Side-chain swaps in a minibinder against an endospore appendage protein

The site on the target, an endospore appendages core domain-containing protein from Bacillaceae, poses a problem of grip: its strands and loops display aliphatic and small hydroxyl-bearing side chains, with no charged group to pair with and no aromatic ring to stack on.

Target sequence: MCGVYSDSGSACCPQAQIVQEEICGNINELLVAETLWEAPAGSYVSATFQVFNSASSAGSIVTAGDVVLTALPGNTVSESVNNPTLFTVTTLAGITGTYCITLYKRVLA

Starting minibinder: HMNAKAKISVLMSPNQLVIIIELRENGELLALYLIIIERDESGGFLLNLEFSAVSERYSERELRREVRRQIRRNRRRIRRAIRRFMASQ

The two are predicted to dock like this:
């Protein structure tokens, strides 16, 4: 946003934009602290991490990194964090699920 | 003769504790065991124990026995994590 005052002869400040990115995938095998996403610090303003675990799954899906979530069979869990850098997943055998990562970053127009 | 070691990871948040026990031999993952403790809305706790045999070189019975042995060997660390979680707000 421009400053408090602007007259006809003044240049306006560049307007910042928020760009959204989304990454989704399937989880259908045993994973141990498997990195599904990572980025250097400061790359993104915020993220929402979401995991769905199918009701037919034999066990839980556990996340780590910026968020620690446990999705029991049949449940969706999510959490938003500022300045995200890491998202990992640990699952037992016999699970089926999905994950979605919604990312927000600032760019100058 | 199994010569396995446990790698233990502790993940703690306000409402849940997850202890991940990876049973490994020479880098190979043999079994995975999860201890999941969740704080419910009433202030109580829910416990889930989950196990997967990964290696085909050992029976599930052998792998479960070794996980139990590794839990006993590491009991101070595991109990400390549980106590810290249960005492937290």
């Amino acid at each position: 946003m421009c400053g408090v005052y602007s007259d006809s002869g003044s240049a306006c400040c560049p307007q910042a934009q928020i760009v959204q990115e989304e990454i989704c995938g399937n989880i259908n095998e045993l994973l141990v602290a498997e990195t599904l996403w990572e980025a250097p610090a400061g790359s993104y303003v915020s993220a929402t991490f979401q995991v769905f675990n199918s009701a037919s799954s034999a066990g839980s899906i556990v996340t780590a990194g910026d968020v620690v979530l446990t999705a029991l069979p049949g449940n969706t869990v999510s959490e938003s964090v500022n300045n995200p850098t890491l998202f990992t997943v640990t699952t037992l055998a016999g699970i089926t699920g999905t994950y979605c990562i919604t990312l927000y970053k600032r760019v100058l127009a | 003769h199994m010569n396995a070691k446990a790698k233990i990871s502790v993940l703690m948040s306000p409402n849940q504790l997850v202890i991940i026990i990876e049973l490994r031999e020479n880098g190979e993952l043999l079994a995975l065991y999860l201890i999941i403790i969740e704080r419910d809305e009433s202030g109580g706790f829910l416990l889930n124990l989950e196990f997967s045999a990964v290696s085909e070189r050992y029976s599930e019975r052998e792998l479960r026995r070794e996980v139990r042995r590794q839990i006993r060997r590491n009991r101070r660390r595991i109990r400390r994590a549980i106590r810290r979680f249960m005492a937290s707000q």

All structures and binding effects described here are computed, not measured. Each candidate is made from the best design so far, the incumbent, and its swaps, all in the binder, are kept only if it outperforms that design.

With the starting design as the baseline, p.Ile36Trp/p.Phe51Leu sharply lowers predicted affinity. Ile36, on binder strand 3, rests against target Thr70, while Phe51 on strand 4 only grazes target Leu92. The candidate has no reliable bound structure. The bulky indole may not fit, but either swap could be responsible.

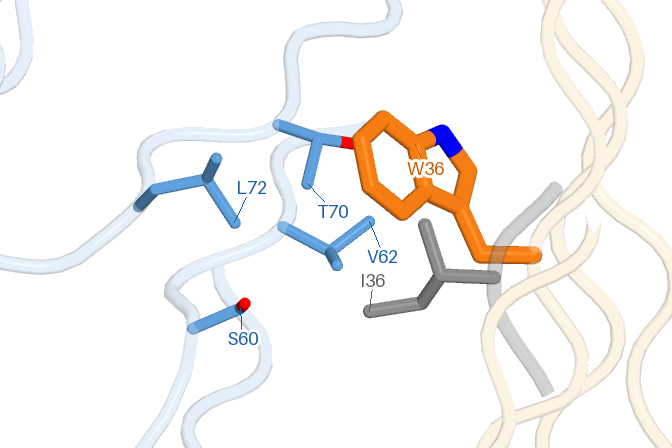
The p.Ile36Trp swap, with the old side chain gray, the new one orange, and target Ser60, Val62, Thr70 and Leu72 blue. These views use one predicted model apiece and draw its polar contacts as dashes; the text goes by what most predictions agree on, which may be fewer bonds.

If p.Glu50Asp/p.Phe51Tyr is introduced, the predicted verdict for binding is impairment. On strand 4, Asp50 keeps the hydrogen bonds that Glu50 makes to target Ser60 and its packing against Leu92, but loses target Gly59, perhaps through shorter reach. Binder position 51 stays marginal.

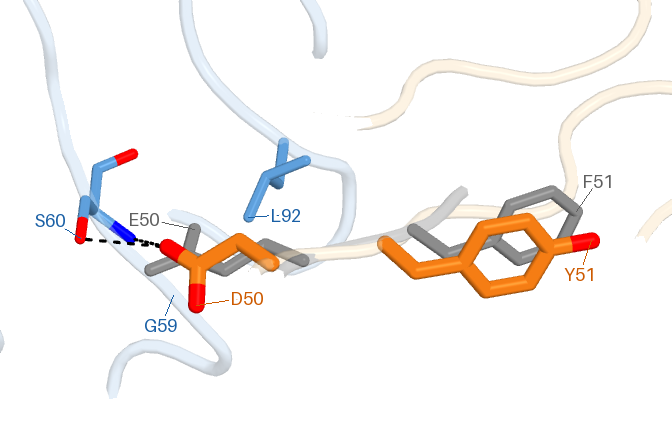
The p.Glu50Asp/p.Phe51Tyr swaps beside target Gly59, Ser60 and Leu92.

As modelled, p.Leu11Phe/p.Glu50Gln is a large loss for binding. Leu11 on strand 1 lies against target Ala64 and Val68, and binder Glu50 hydrogen-bonds to the backbone and side chain of target Ser60. A larger ring or a neutral amide could disturb these contacts, but no dependable complex emerges to show how.

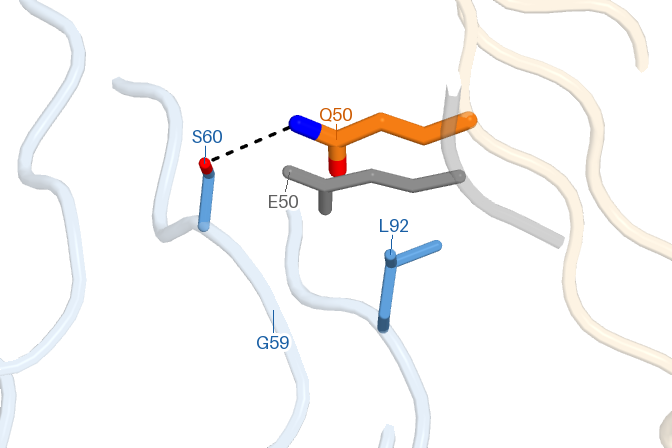
The p.Glu50Gln swap beside target Gly59, Ser60 and Leu92.

Of the incumbent and the p.Val18Leu candidate, the better predicted binder is the incumbent, by far. Val18 on strand 2 meets target Val62, and with leucine the binder cannot be placed confidently. Both side chains are hydrophobic, so the position appears to need valine's compact, strand-favoring branched shape.

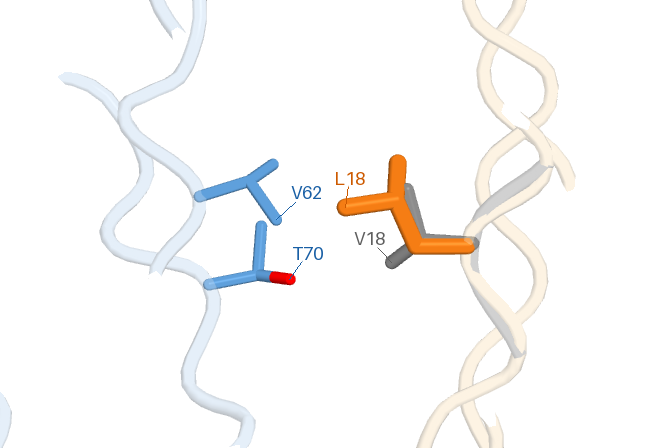
The p.Val18Leu candidate overlaid on the earlier pose, with target Val62 and Thr70.

For p.Glu38Ser/p.Ser52Phe, binding is expected to deteriorate severely. Glu38 on strand 3 has no stable contact, whereas Ser52 on strand 4 touches target Leu92 and hydrogen-bonds to the backbone of Ala93. Phenylalanine adds bulk and removes the hydroxyl, a plausible but unisolated reason why the candidate finds no clear placement.

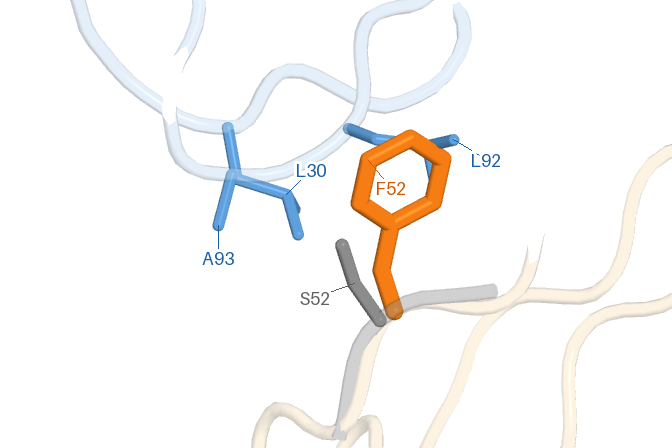
The p.Ser52Phe swap overlaid on the earlier pose, with target Leu30, Leu92 and Ala93.

Relative to the incumbent, p.Gln16Lys/p.Asn48Arg raises predicted affinity. On strand 2, Lys16 gives up glutamine's hydrogen bonds to target Thr70 but lies along Val68, Leu69 and Thr70. On strand 4, Arg48 settles against target Leu72, which asparagine only brushes. Binder Glu38 gains a hydrogen bond to target Thr70 as Ile36 loses its packing there. The methylene chains of the new residues may matter more than their charges on this neutral surface. Both swaps are kept.

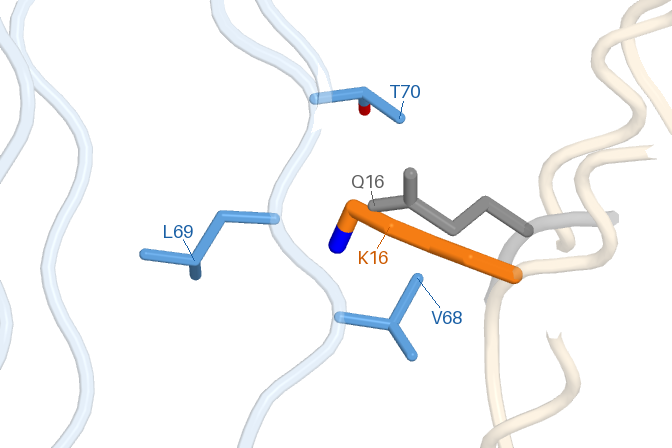
The p.Gln16Lys swap beside target Val68, Leu69 and Thr70.

With p.Leu32Ser/p.Ile36Met, the computed verdict for binding is severe impairment. On strand 3, binder Leu32 covers target Val32 and Leu92, while Ile36 now makes only glancing contacts. The candidate sits differently, and neither new residue engages steadily. Loss of the leucine's hydrophobic cover seems the likelier cause.

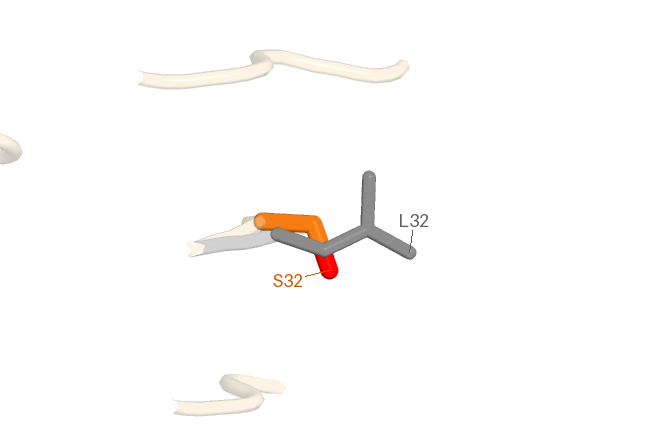
The p.Leu32Ser swap, with the old binder overlaid on the new pose and no target residue close enough to draw.

By prediction, p.Ser13Asp/p.Leu29Tyr is a heavy loss for binding. Ser13 on strand 1 contacts target Val68, and Leu29 on strand 3 skims target Leu30 and Val32. A carboxylate beside valine or an oversized ring could be costly, though the candidate's structure is too uncertain to tell.

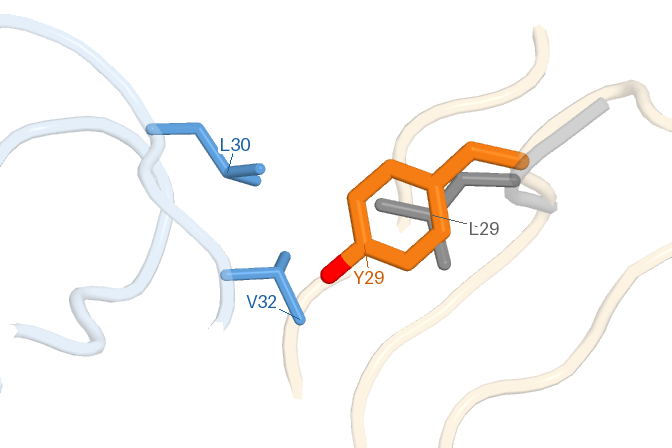
The p.Leu29Tyr swap overlaid on the earlier pose, with target Leu30 and Val32.

Between the incumbent and p.Leu34Phe/p.Met86Phe, the better modelled binder is the candidate. On strand 3, Leu34 reaches only target Leu92, whereas Phe34 spans Val62, Thr90, Thr91 and Leu92. Binder Leu29, Leu32 and Val54 also pick up target Leu30, although Leu32 releases target Val32 and Glu50 releases target Gly59. Position 86, in the binder's helix, has no lasting contact either way, so the broad ring at 34 is the likelier, though unproven, contributor. Both swaps carry forward.

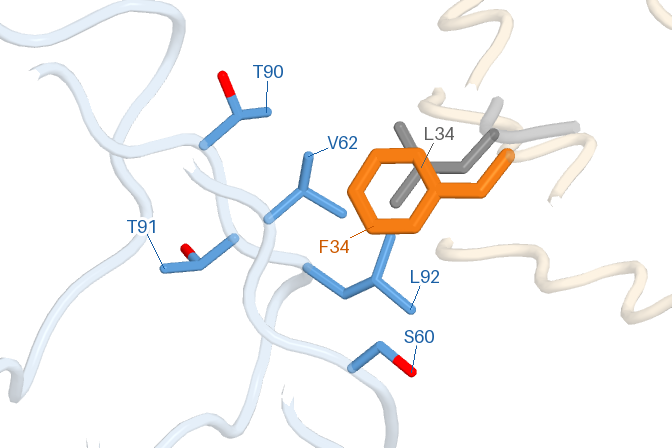
The p.Leu34Phe swap beside target Ser60, Val62, Thr90, Thr91 and Leu92.

For p.Ile20Met/p.Leu29Ile, predicted binding deteriorates greatly. Ile20 on strand 2 sits against target Thr90, and binder Leu29 now against target Leu30. No trustworthy complex results although both positions stay hydrophobic, suggesting that shape matters at one or both.

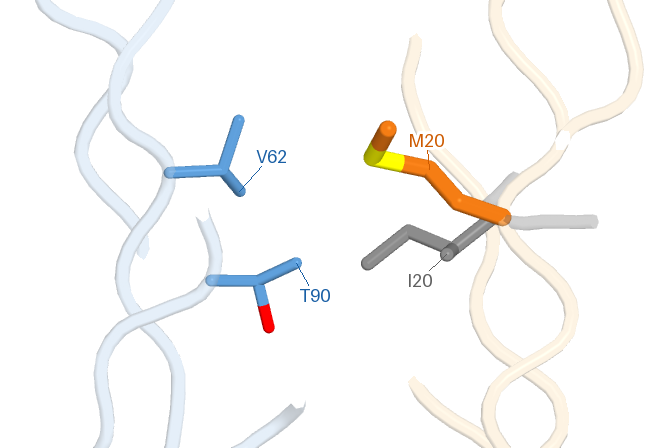
The p.Ile20Met swap beside target Val62 and Thr90.

Against the incumbent, p.Lys16Phe steeply lowers computed affinity. Binder Lys16 runs along target Val68, Leu69 and Thr70, and its replacement leaves the placement unresolved. Since glutamine and lysine are both accommodated, the position seems to prefer a flexible chain with a polar tip to a rigid ring.

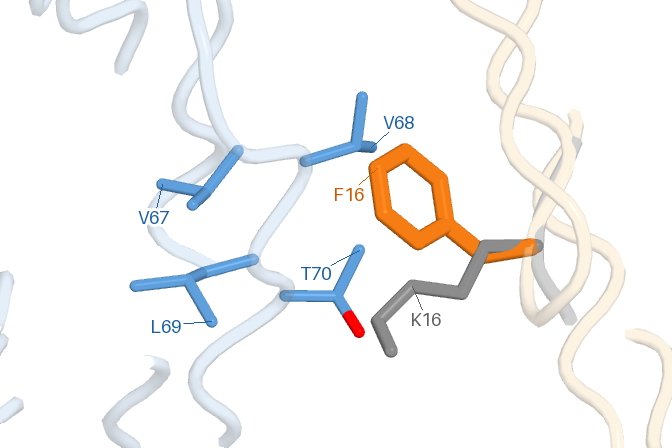
The p.Lys16Phe candidate overlaid on the earlier pose, with target Val67, Val68, Leu69 and Thr70.

If p.Ser52Asp is introduced, the expected result is severely impaired binding. Binder Ser52 fits against target Leu92 and bonds to the Ala93 backbone, while aspartate yields no credible complex. Burying a larger, charged group is probably costly, and a cramped site would also fit the earlier phenylalanine result.

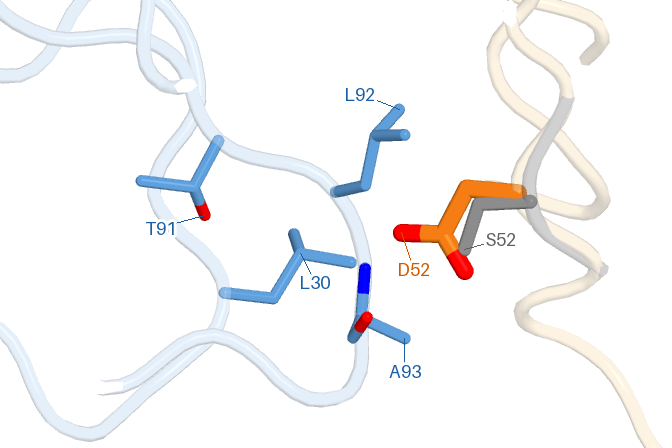
The p.Ser52Asp candidate overlaid on the earlier pose, with target Leu30, Thr91, Leu92 and Ala93.

As computed, p.Met12Arg/p.Ile21Val is a gain for binding. Position 12 on strand 1 only grazes target Val68 before and after, and position 21 on strand 2 makes no stable contact. Binder Leu32 regains target Val32, but the swapped residues' own contacts do not explain the gain. Both swaps are retained.

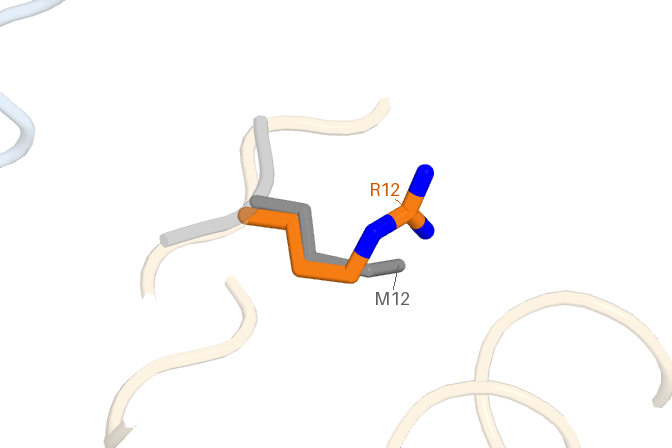
The p.Met12Arg swap, with no target residue close enough to draw.

Of the incumbent and p.Leu32Asn/p.Ser52Tyr, the incumbent is predicted to bind far better. Binder Leu32 contacts target Leu30, Val32 and Leu92, a patch poorly suited to an amide, and tyrosine puts a ring where serine bonds to target Ala93. Either could explain why no convincing complex forms in the model.

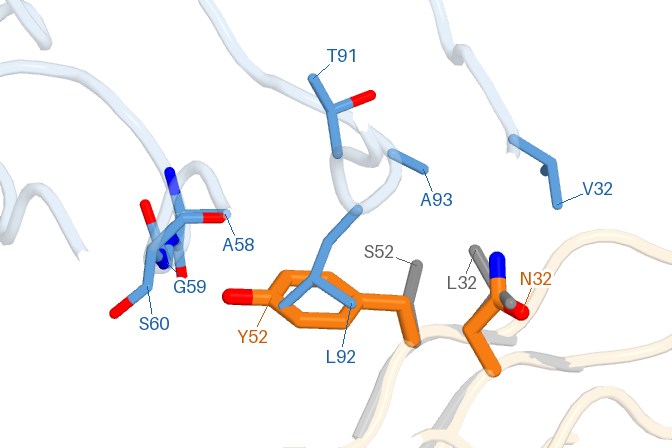
The p.Leu32Asn/p.Ser52Tyr candidate overlaid on the earlier pose, with target residues including Val32, Leu92 and Ala93.

For p.Leu32His/p.Phe34Gln, binding is expected to worsen drastically. Together, binder Leu32 and Phe34 cover target Leu30, Val32, Val62, Thr90 and Leu92. Their polar replacements hold no steady contacts and the binder shifts, consistent with the loss of a hydrophobic anchor.

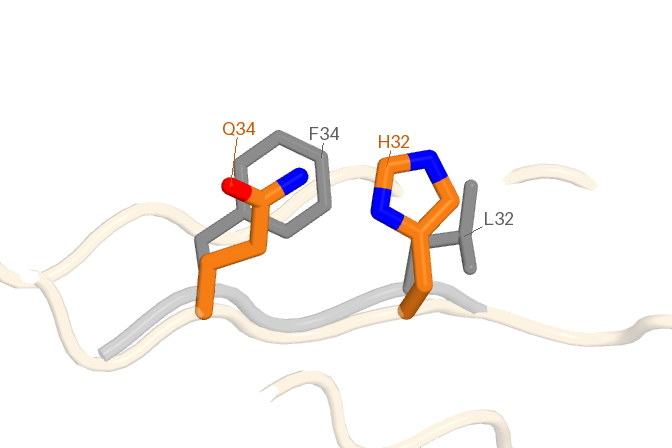
The p.Leu32His/p.Phe34Gln swaps, with the old binder overlaid on the new pose and no target residue close enough to draw.

With the incumbent as the baseline, p.Arg48Val/p.Ala53Phe lowers predicted affinity. On strand 4, Val48 only brushes target Ser60 and Leu72, and position 53 loses its faint touch on target Ala93. Binder Phe34 and Ile36 gain target Ser60 and Thr70, respectively, while binder Val54 loses target Leu30. Valine may be too short to replace arginine against Leu72.

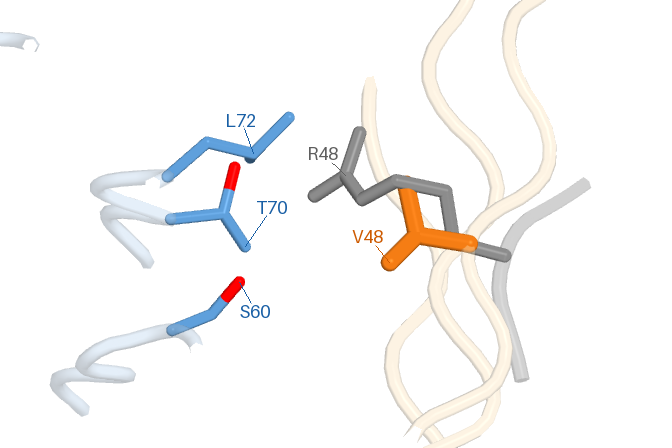
The p.Arg48Val swap beside target Ser60, Thr70 and Leu72.

If p.Tyr33Met is introduced, the modelled verdict for binding is improvement. Neither residue at this strand 3 position contacts the target steadily, yet binder Ile36 returns to target Thr70 and binder Arg48 gains a hydrogen bond to target Ser60. The effect is presumably indirect, perhaps an adjustment of the binder's sheet. The swap is kept.

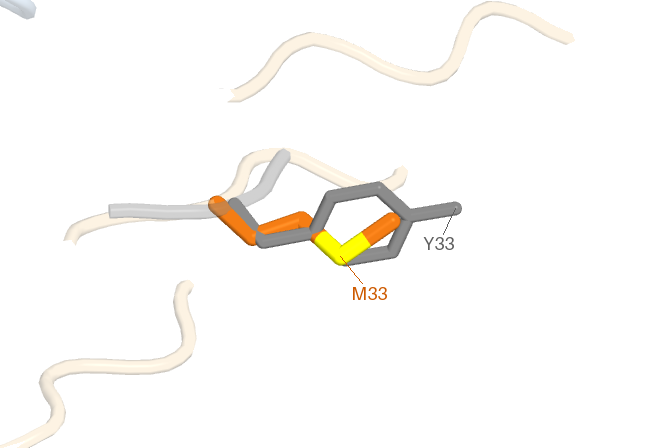
The p.Tyr33Met swap, with no target residue close enough to draw.

The best design overall carries p.Met12Arg/p.Gln16Lys/p.Ile21Val/p.Tyr33Met/p.Leu34Phe/p.Asn48Arg/p.Met86Phe. It has a confidently modelled interface and is predicted to bind far better than the start.

Final sequence: HMNAKAKISVLRSPNKLVIIVELRENGELLALMFIIIERDESGGFLLRLEFSAVSERYSERELRREVRRQIRRNRRRIRRAIRRFFASQ

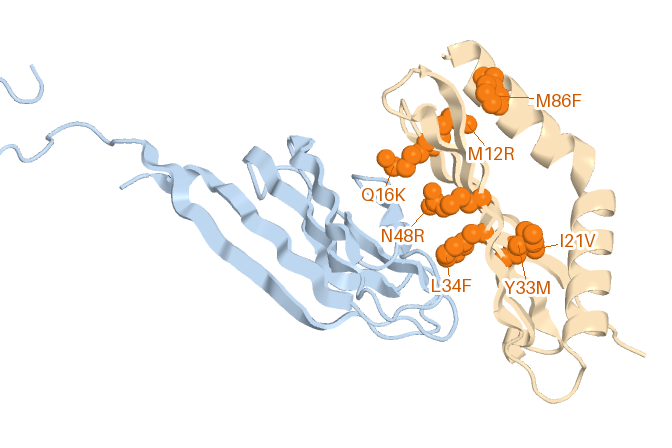
The final complex, with the target pale blue, the binder pale orange and side chains that differ from the start as orange spheres.

The predictions favor a binder sheet with a closely fitted hydrophobic center: Phe34 over target Val62, Thr90 and Leu92, Leu32 over target Val32 and Leu92, and beta-branched Val18 and Ile20 against target Val62 and Thr90, respectively. Binder Leu11, Ile36 and Val54 extend that surface. Around it, they favor long, flexible Lys16 and Arg48, together with hydrogen bonds from Glu38 to target Thr70, from Arg48 and Glu50 to target Ser60, and from a small, neutral Ser52 to the target's Ala93 backbone.

Single swaps argue against leucine at binder position 18, phenylalanine at 16 and aspartate at 52. With less certainty, paired swaps argue against polar residues at 32 and 34, rings at 52, and shorter side chains at 48 and 50.